# Minibinder variants against an IrrE N-terminal-like domain-containing protein

The target is an IrrE N-terminal-like domain-containing protein from Actinomycetes, possibly represented here by a single domain.

Target sequence: MYGVSQFEDGPSVRDYDPWEHAAMLGLPIVFRHDLPDAAMVACYSEEHGAVFVRPDLHGAVERCAIAHEIVHFEHGDVGSSPAQEERADRIAARRLIRPRRLDELAGVTEDPAVVALELHVTEKVMRTHLRMLRHATVERRG

Starting binder sequence: NSKGKKDKVVYRSAESGIRVSVYVDSEKEMAELVKIEKKYEDDIEKILEELEKKGYHDYEVEEVKR

Backbone model:
């Protein structure tokens, strides 16, 4: 289902659910209080084969963090590199933000912060998505 | 939980929205619980059976909402 070209086909296609996706992949989610960096909300541990998530996150933060770490699992990422992080941001944003849902909200508001709230994503994910749209427009002109 | 901030392993059914949380006291327990999910994936019924067989009785079951 995920990555099917038909996810723009209306109500039969549901919003991406990272918990459901992780479950289908057999990817364990572990809530841990002591992550390596105080600013870190989640990480993928190749050593354990699991995603570690800080407990008590806002729902949108948790959802986006898990979606991001799933990408690291899917690509076998070890360590941290800017290229791996950028790829994870892009793929997660593409999964988390359905074009149809974005179009529906465009008729209600133009405020990106309100749109992010309604889509249950972080503002970072929203900014990533908008950046990807701008890059796609530039590439078409080139 | 009564100590507040214990670590936990969470299992989720892809189909039912059921979430099972198991609190852990050690890296050894966490590693064992991770292996259970790798073996049974999203089969919550088999995971619960395995938890009971291995003596993990301190778990919570909840329905997940958006």
């Amino acid at each position: 289902m995920y990555g099917v070209s038909q996810f723009e086909d209306g109500p039969s296609v549901r919003d991406y659910d990272p918990w459901e996706h992780a479950a289908m992949l057999g990817l364990p989610i572990v809530f841990r209080h002591d992550l390596p960096d105080a600013a870190m909300v989640a990480c993928y541990s190749e050593e354990h084969g699991a995603v570690f998530v800080r407990p008590d996150l806002h729902g949108a933060v948790e959802r986006c963090a898990i979606a991001h770490e799933i990408v690291h699992f899917e690509h076998g990422d070890v360590g941290s590199s800017p290229a791996q992080e950028e790829r994870a941001d892009r793929i997660a944003a593409r999964r988390l933000i359905r074009p149809r849902r974005l179009d529906e909200l465009a008729g209600v508001t133009e405020d990106p912060a309100v749109v992010a709230l309604e889509l249950h994503v972080t503002e970072k994910v929203m900014r990533t998505h908008l950046r990807m749209l701008r890059h796609a427009t530039v590439e078409r002109r080139g | 939980n009564s100590k507040g901030k214990k670590d936990k392993v969470v299992y989720r059914s892809a189909e039912s929205g059921i979430r099972v949380s198991v609190y852990v006291d050690s890296e050894k327990e966490m590693a064992e619980l991770v292996k259970i999910e790798k073996k049974y994936e999203d089969d919550i019924e088999k995971i619960l059976e395995e938890l009971e067989k291995k003596g993990y009785h301190d778990y919570e079951v909840e329905e997940v909402k958006r």

All structures and binding outcomes below are computational predictions, and none has been measured.

1. The binder mutant R12D/R19E is predicted to be strongly deleterious. In the starting design, binder R12 on strand 1 forms a salt bridge with target D17, and both it and R19 on strand 2 lie against target W19. The mutant has no reliably modelled binding mode. New negative charges near target D17 and E20 may be repelled, though the replacements cannot be judged separately. The starting design remains the incumbent, the best design so far.

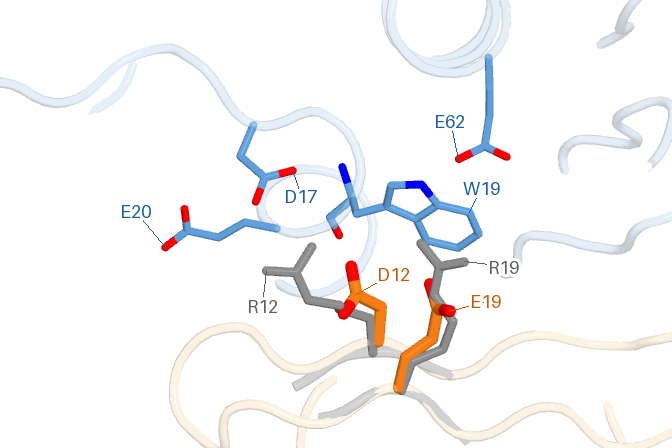
R12D/R19E laid onto the earlier pose near target D17, W19, E20 and E62, with old side chains gray, new ones orange and target residues blue. Throughout, dashed lines are the polar contacts of just the one model drawn; the text follows the consensus of the predictions, so the two can differ.

2. V10K is predicted to weaken binding greatly. Binder V10, on strand 1, rests against target W19 and F31 while its backbone hydrogen-bonds to that of target I29. With lysine, the binder cannot be placed with confidence. A charged group is probably too costly to bury against these aromatic rings.

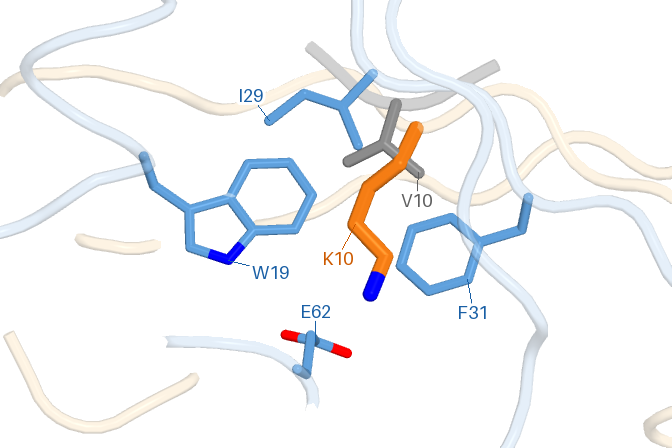
V10K beside target W19, I29, F31 and E62.

3. D7F is far superior by the score. On strand 1, binder D7 makes a salt bridge with target R32 and hydrogen bonds with target H33. Phenylalanine gives these up to lie against target V30 and R32, and the backbone hydrogen bond from binder K5 to target H33 also disappears. Covering the valine and the arginine's nonpolar stem appears to be worth more than polar bonds that must compete with water. This mutant becomes the incumbent.

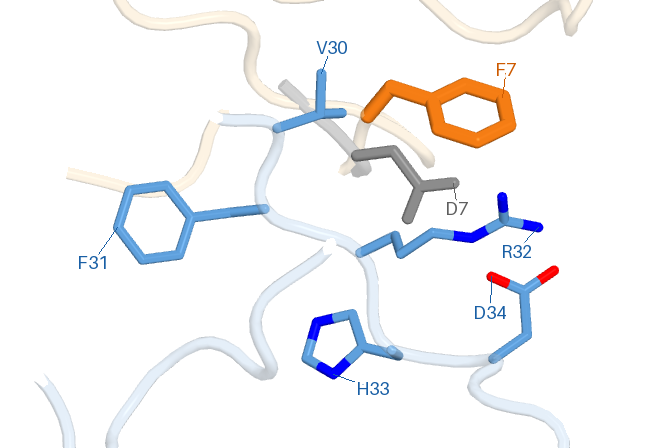
D7F with the target stretch from V30 to D34.

4. D42I is predicted to be deleterious and is dropped. Binder D42 sits in a loop against target A23, which isoleucine only grazes. Binder K38 also loses its hydrogen bond to the backbone of target H48. A nonpolar side chain may suit this loop less well than aspartate, disturbing the preceding helix.

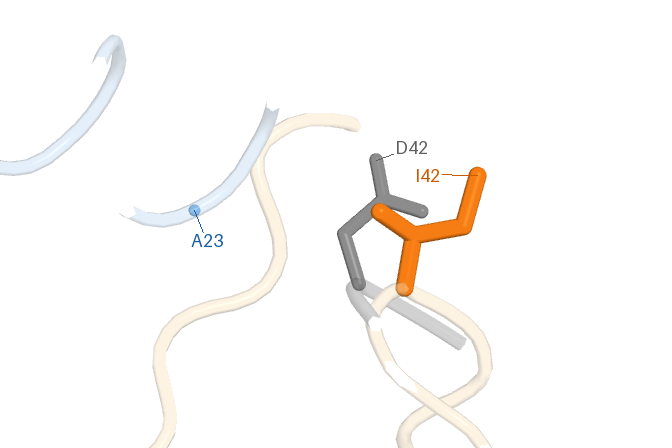
D42I next to target A23.

5. E15K is predicted to be neutral. Binder E15, a loop residue, has no consistent partner on the target, whereas lysine reaches target Y2. Neither the added contact nor the reversed charge brings a clear gain, which suggests a peripheral position. The incumbent stands.

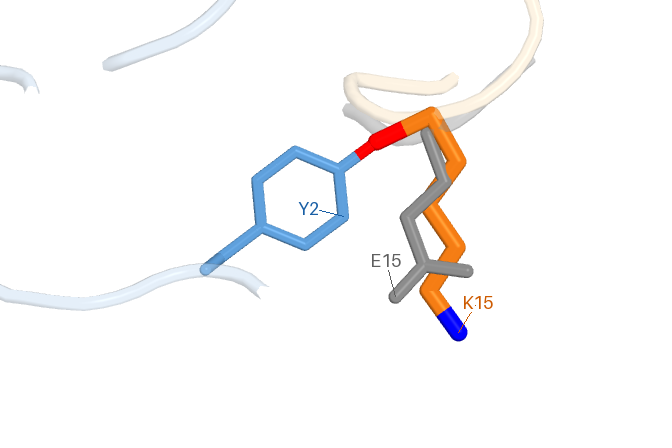
E15K next to target Y2.

6. By the score, D42A is inferior to the incumbent. Alanine keeps the binder loop in contact with target A23, and binder R12 now meets A23 too, so the contacts do not explain the decline. Since both alanine and isoleucine fall short, excess bulk is an unlikely common cause. Aspartate's polarity or backbone preferences may matter more.

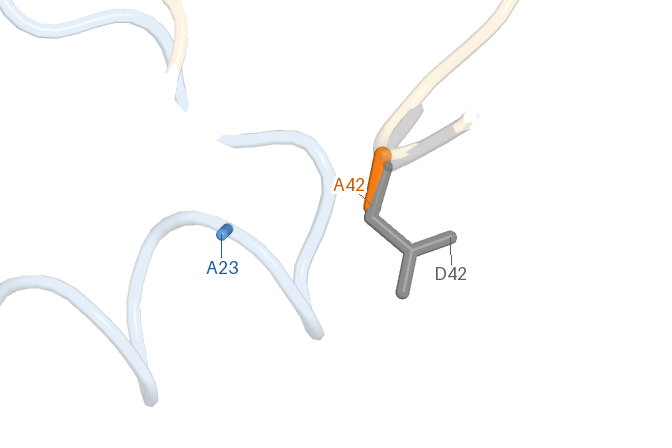
D42A beside target A23.

7. F7Y/S13N leaves predicted binding about the same and is not kept. Tyrosine at binder position 7 covers target V30 and R32 as phenylalanine does, consistent with the ring being the useful feature. Farther along strand 1, binder S13 only brushes target A23, and asparagine has no persistent contact, so little seems to be at stake there.

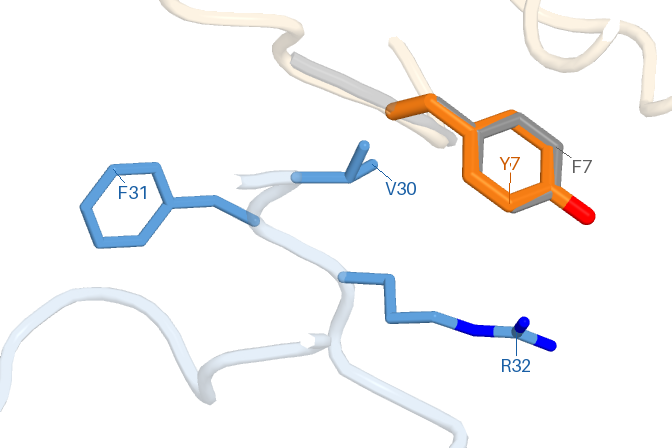
F7Y with target V30, F31 and R32.

8. V34W is far inferior by the score. Binder V34, on helix 1, fits against target P28 and A50, and with tryptophan no dependable complex is predicted. Both side chains are hydrophobic, so the likely problem is size: the indole ring seems too large for the space between the helix and the target.

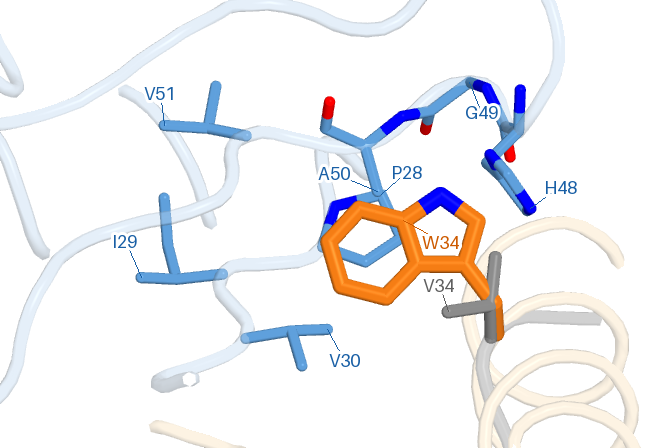
V34W overlaid on the earlier pose, among target residues including P28, V30, H48 and A50.

9. K6I is predicted to weaken binding and is set aside. At this strand 1 position, lysine and isoleucine alike only skim target F31 through D34, so the contacts offer no clear explanation. One possibility is that the lysine's positive charge is useful near the acidic target D34.

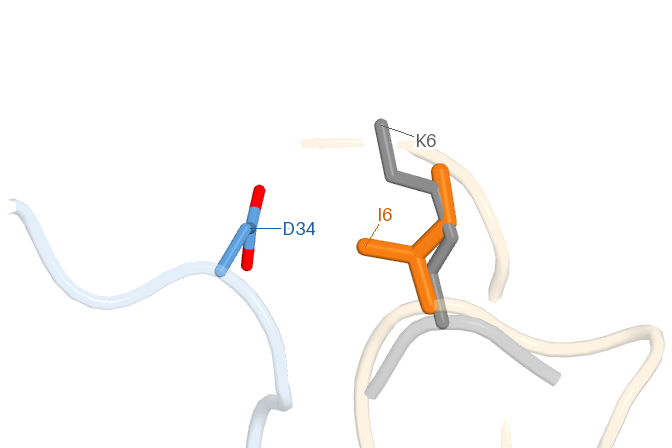
K6I near target D34.

10. V34I/E41R is predicted to be beneficial. On helix 1, binder I34 keeps valine's contacts with target P28 and A50 and extends to target V30. In the following loop, binder R41 stays against target G26 and adds a hydrogen bond to the backbone of target M24. Elsewhere, binder N1 gains a backbone hydrogen bond to target H33, and binder E37 meets target G26. Better filling by isoleucine and the reach of arginine could each contribute. Both replacements enter the incumbent.

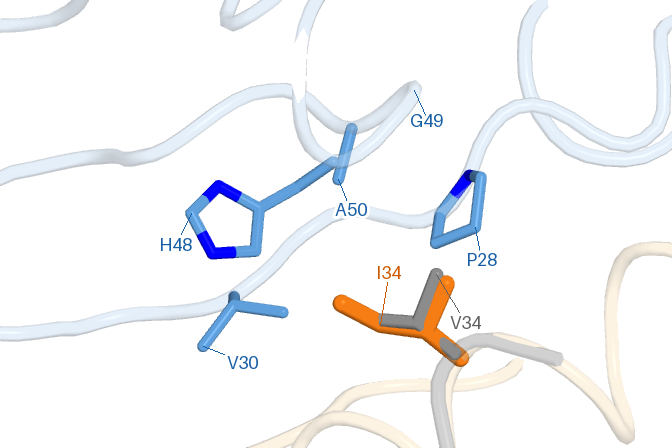
V34I with target P28, V30, H48, G49 and A50.

11. D42L is inferior by the score. In the incumbent, binder D42 touches target A23 and M24 and shares a backbone-to-backbone hydrogen bond with A23. Leucine retains the packing without that bond. Binder A14 also loses target M24, and binder N1 its bond to target H33. As with isoleucine and alanine, a nonpolar residue may support the loop's shape less well, and aspartate stays.

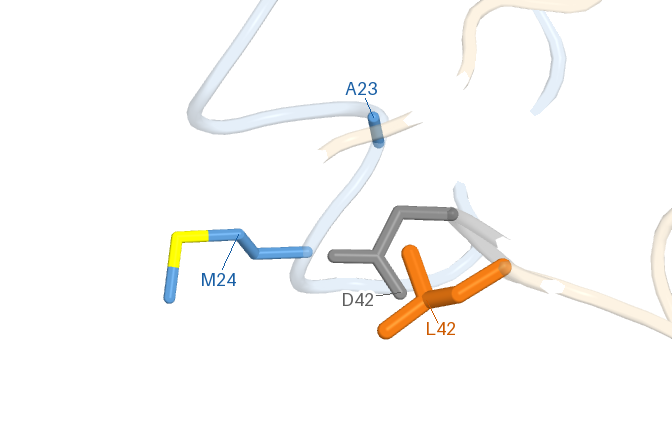
D42L beside target A23 and M24.

12. For I34R/R66M, the predicted effect is strongly deleterious. Binder I34 sits against target P28, V30 and A50, while the terminal binder R66 forms a salt bridge with target E20 but lies near the like-charged target R14. The mutant finds no convincing placement. Forcing a long, charged side chain into the compact nonpolar site at position 34 is a plausible cause, although the replacement at 66 may share responsibility.

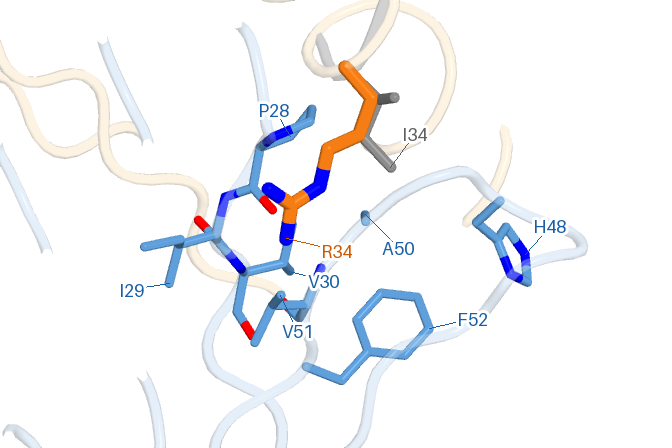
I34R superimposed on the earlier pose, among target residues including P28, V30, A50 and F52.

13. I18L is neutral by the score. Neither isomer makes lasting contact with the target from this position on binder strand 2. A salt bridge between binder K6 and target D34 is lost without evident cost, suggesting that this particular pairing is dispensable. The incumbent is unchanged.

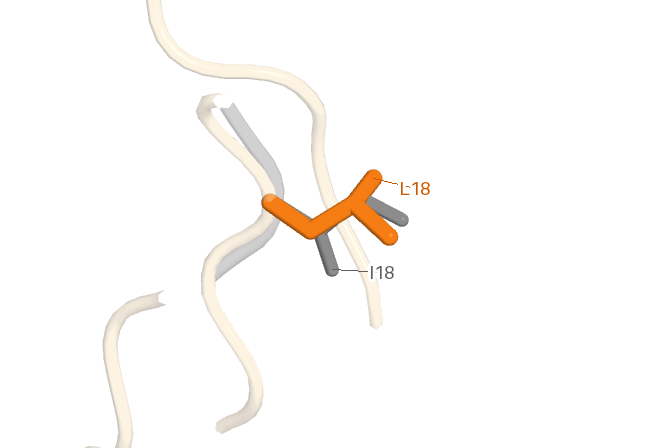
I18L, with no target residue close enough to draw.

14. R12S has little effect on predicted binding and is not adopted. On strand 1, binder R12 forms salt bridges with target D17 and E20 and leans on target W19, whereas serine makes only glancing contact with target W19 and A23. Binder A14 gains contact with target E20, and binder K6 loses its bridge to target D34. The arginine thus seems optional, so the result for R12D/R19E more likely reflects added negative charge or the loss of R19.

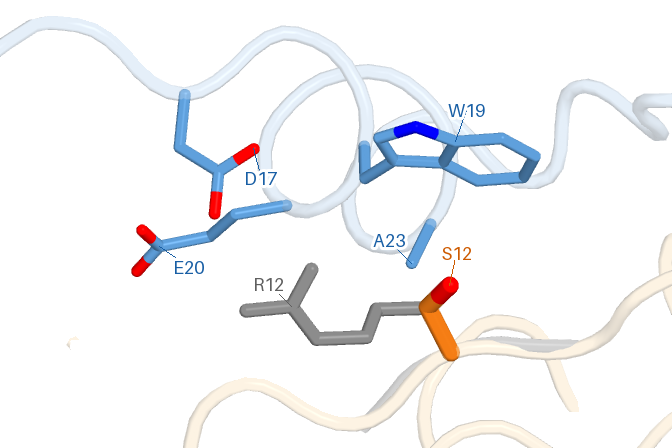
R12S with target D17, W19, E20 and A23.

15. R19P/E27D is predicted to be deleterious. Binder E27, on helix 1, forms a salt bridge with target R32 that the shorter aspartate does not maintain. Proline removes the marginal contact of binder R19 with target W19 and, lacking a backbone NH, may distort strand 2. Binder N1, M30 and E37 also lose contacts with target H33, V30 and G26, respectively. Either replacement could be responsible, and neither is kept.

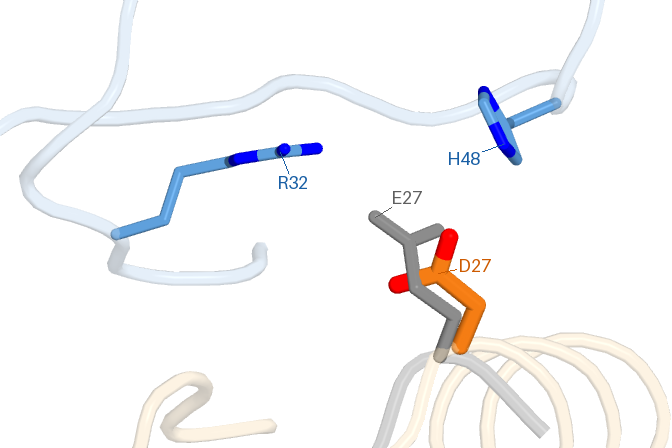
E27D near target R32 and H48.

16. E37F is predicted to strengthen binding. Binder E37, on helix 1, lies against target G26 and P28, yet phenylalanine hardly reaches P28. Instead, binder Y11 settles onto those residues, and binder R12 onto target A23. Binder I34 loses target P28, while binder N1 and R41 lose their hydrogen bonds to target H33 and M24. The benefit may be indirect, with the new ring helping to position Y11. This mutant takes over as the incumbent.

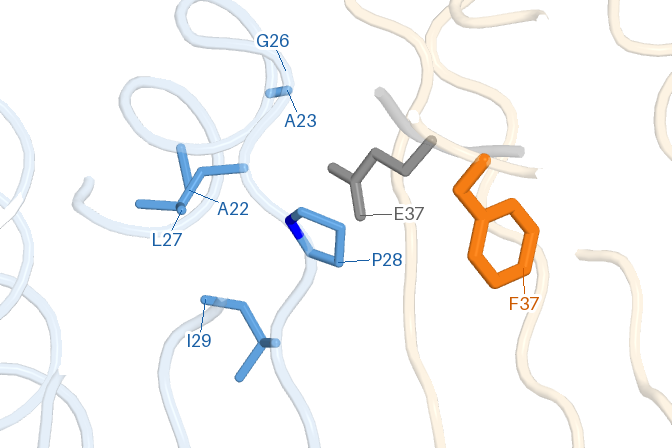
E37F with target A22, A23 and G26 through I29.

17. A14R/R41E is about level with the incumbent by the score and is not carried forward. Both positions lie in binder loops. Arginine at 14 touches target A23 and M24 as alanine does, while glutamate at 41 gives up contact with target G26. Unless the replacements offset each other, binder R41 contributes little in this background.

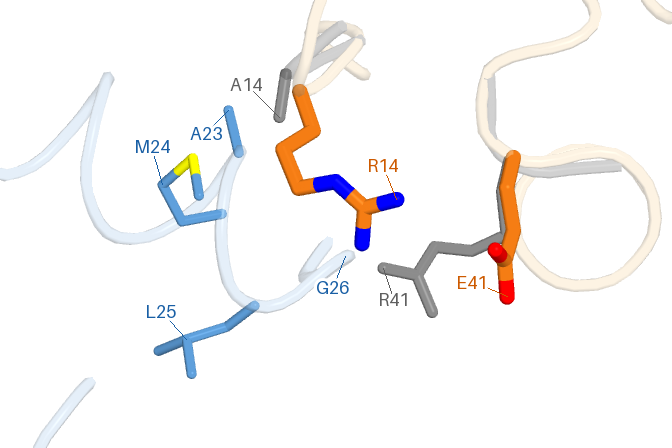
A14R/R41E alongside target A23, M24, L25 and G26.

18. E63V is predicted to be neutral. Neither glutamate nor valine engages the target consistently from this site on binder strand 3. Valine generally favors strands, but that brings no apparent advantage here, and E63 is retained.

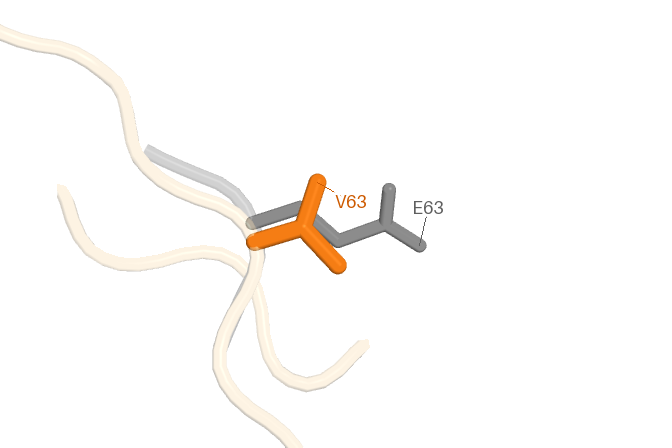
E63V, with no target residue near enough to be shown.

19. V10M makes no clear difference to predicted binding. Methionine on binder strand 1 preserves both the contacts with target W19 and F31 and the backbone hydrogen bond with target I29. Its tolerance suggests that lysine's problem here is charge more than length. The incumbent keeps valine.

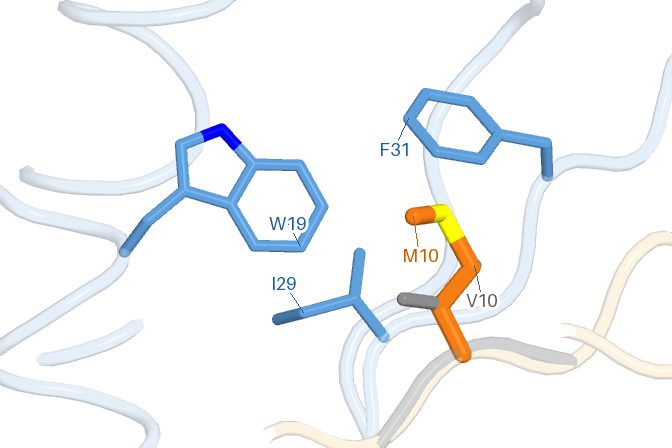
V10M beside target W19, I29 and F31.

The best design overall carries D7F/V34I/E37F/E41R. It is far superior to the start by the score, and its interface is predicted with confidence.

Final binder sequence: NSKGKKFKVVYRSAESGIRVSVYVDSEKEMAELIKIFKKYRDDIEKILEELEKKGYHDYEVEEVKR

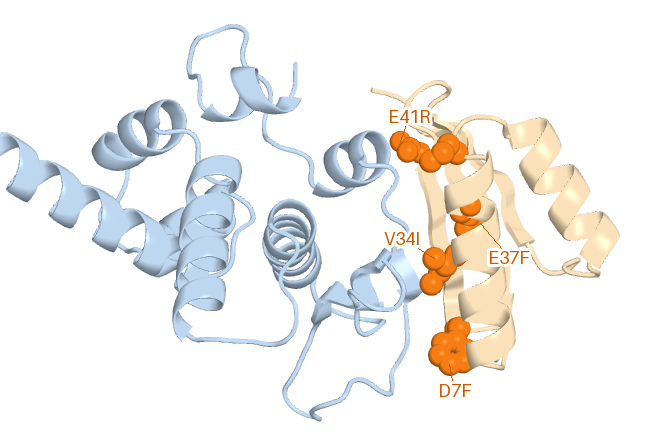
The whole final complex, with the target pale blue, the binder pale orange and side chains that differ from the start as orange spheres.

The predictions favor a binder that pairs a strand with the target and surrounds that pairing with nonpolar side chains. The backbones of binder K8 and V10 bond to target F31 and I29. Binder position 7 does best with an aromatic ring over target V30 and R32, and position 10 with a hydrophobic residue, valine or methionine, against target W19 and F31.

On binder helix 1, M30 covers target V30, H48 and F52, and K38 bonds to the backbone of target H48 and G49, though neither is varied here. Position 34 suits a modest aliphatic residue such as isoleucine, and phenylalanine is favored at 37, perhaps through binder Y11. The models also support keeping binder D42 by target A23, binder K6 and, less certainly, binder E27 within reach of target R32.

The predictions argue against lysine at binder position 10, tryptophan at 34 and nonpolar residues at 42. Paired replacements also caution against arginine at 34, acidic residues at 12 and 19, and proline in strand 2. The replacements tried at 15, 18 and 63 are predicted to change little.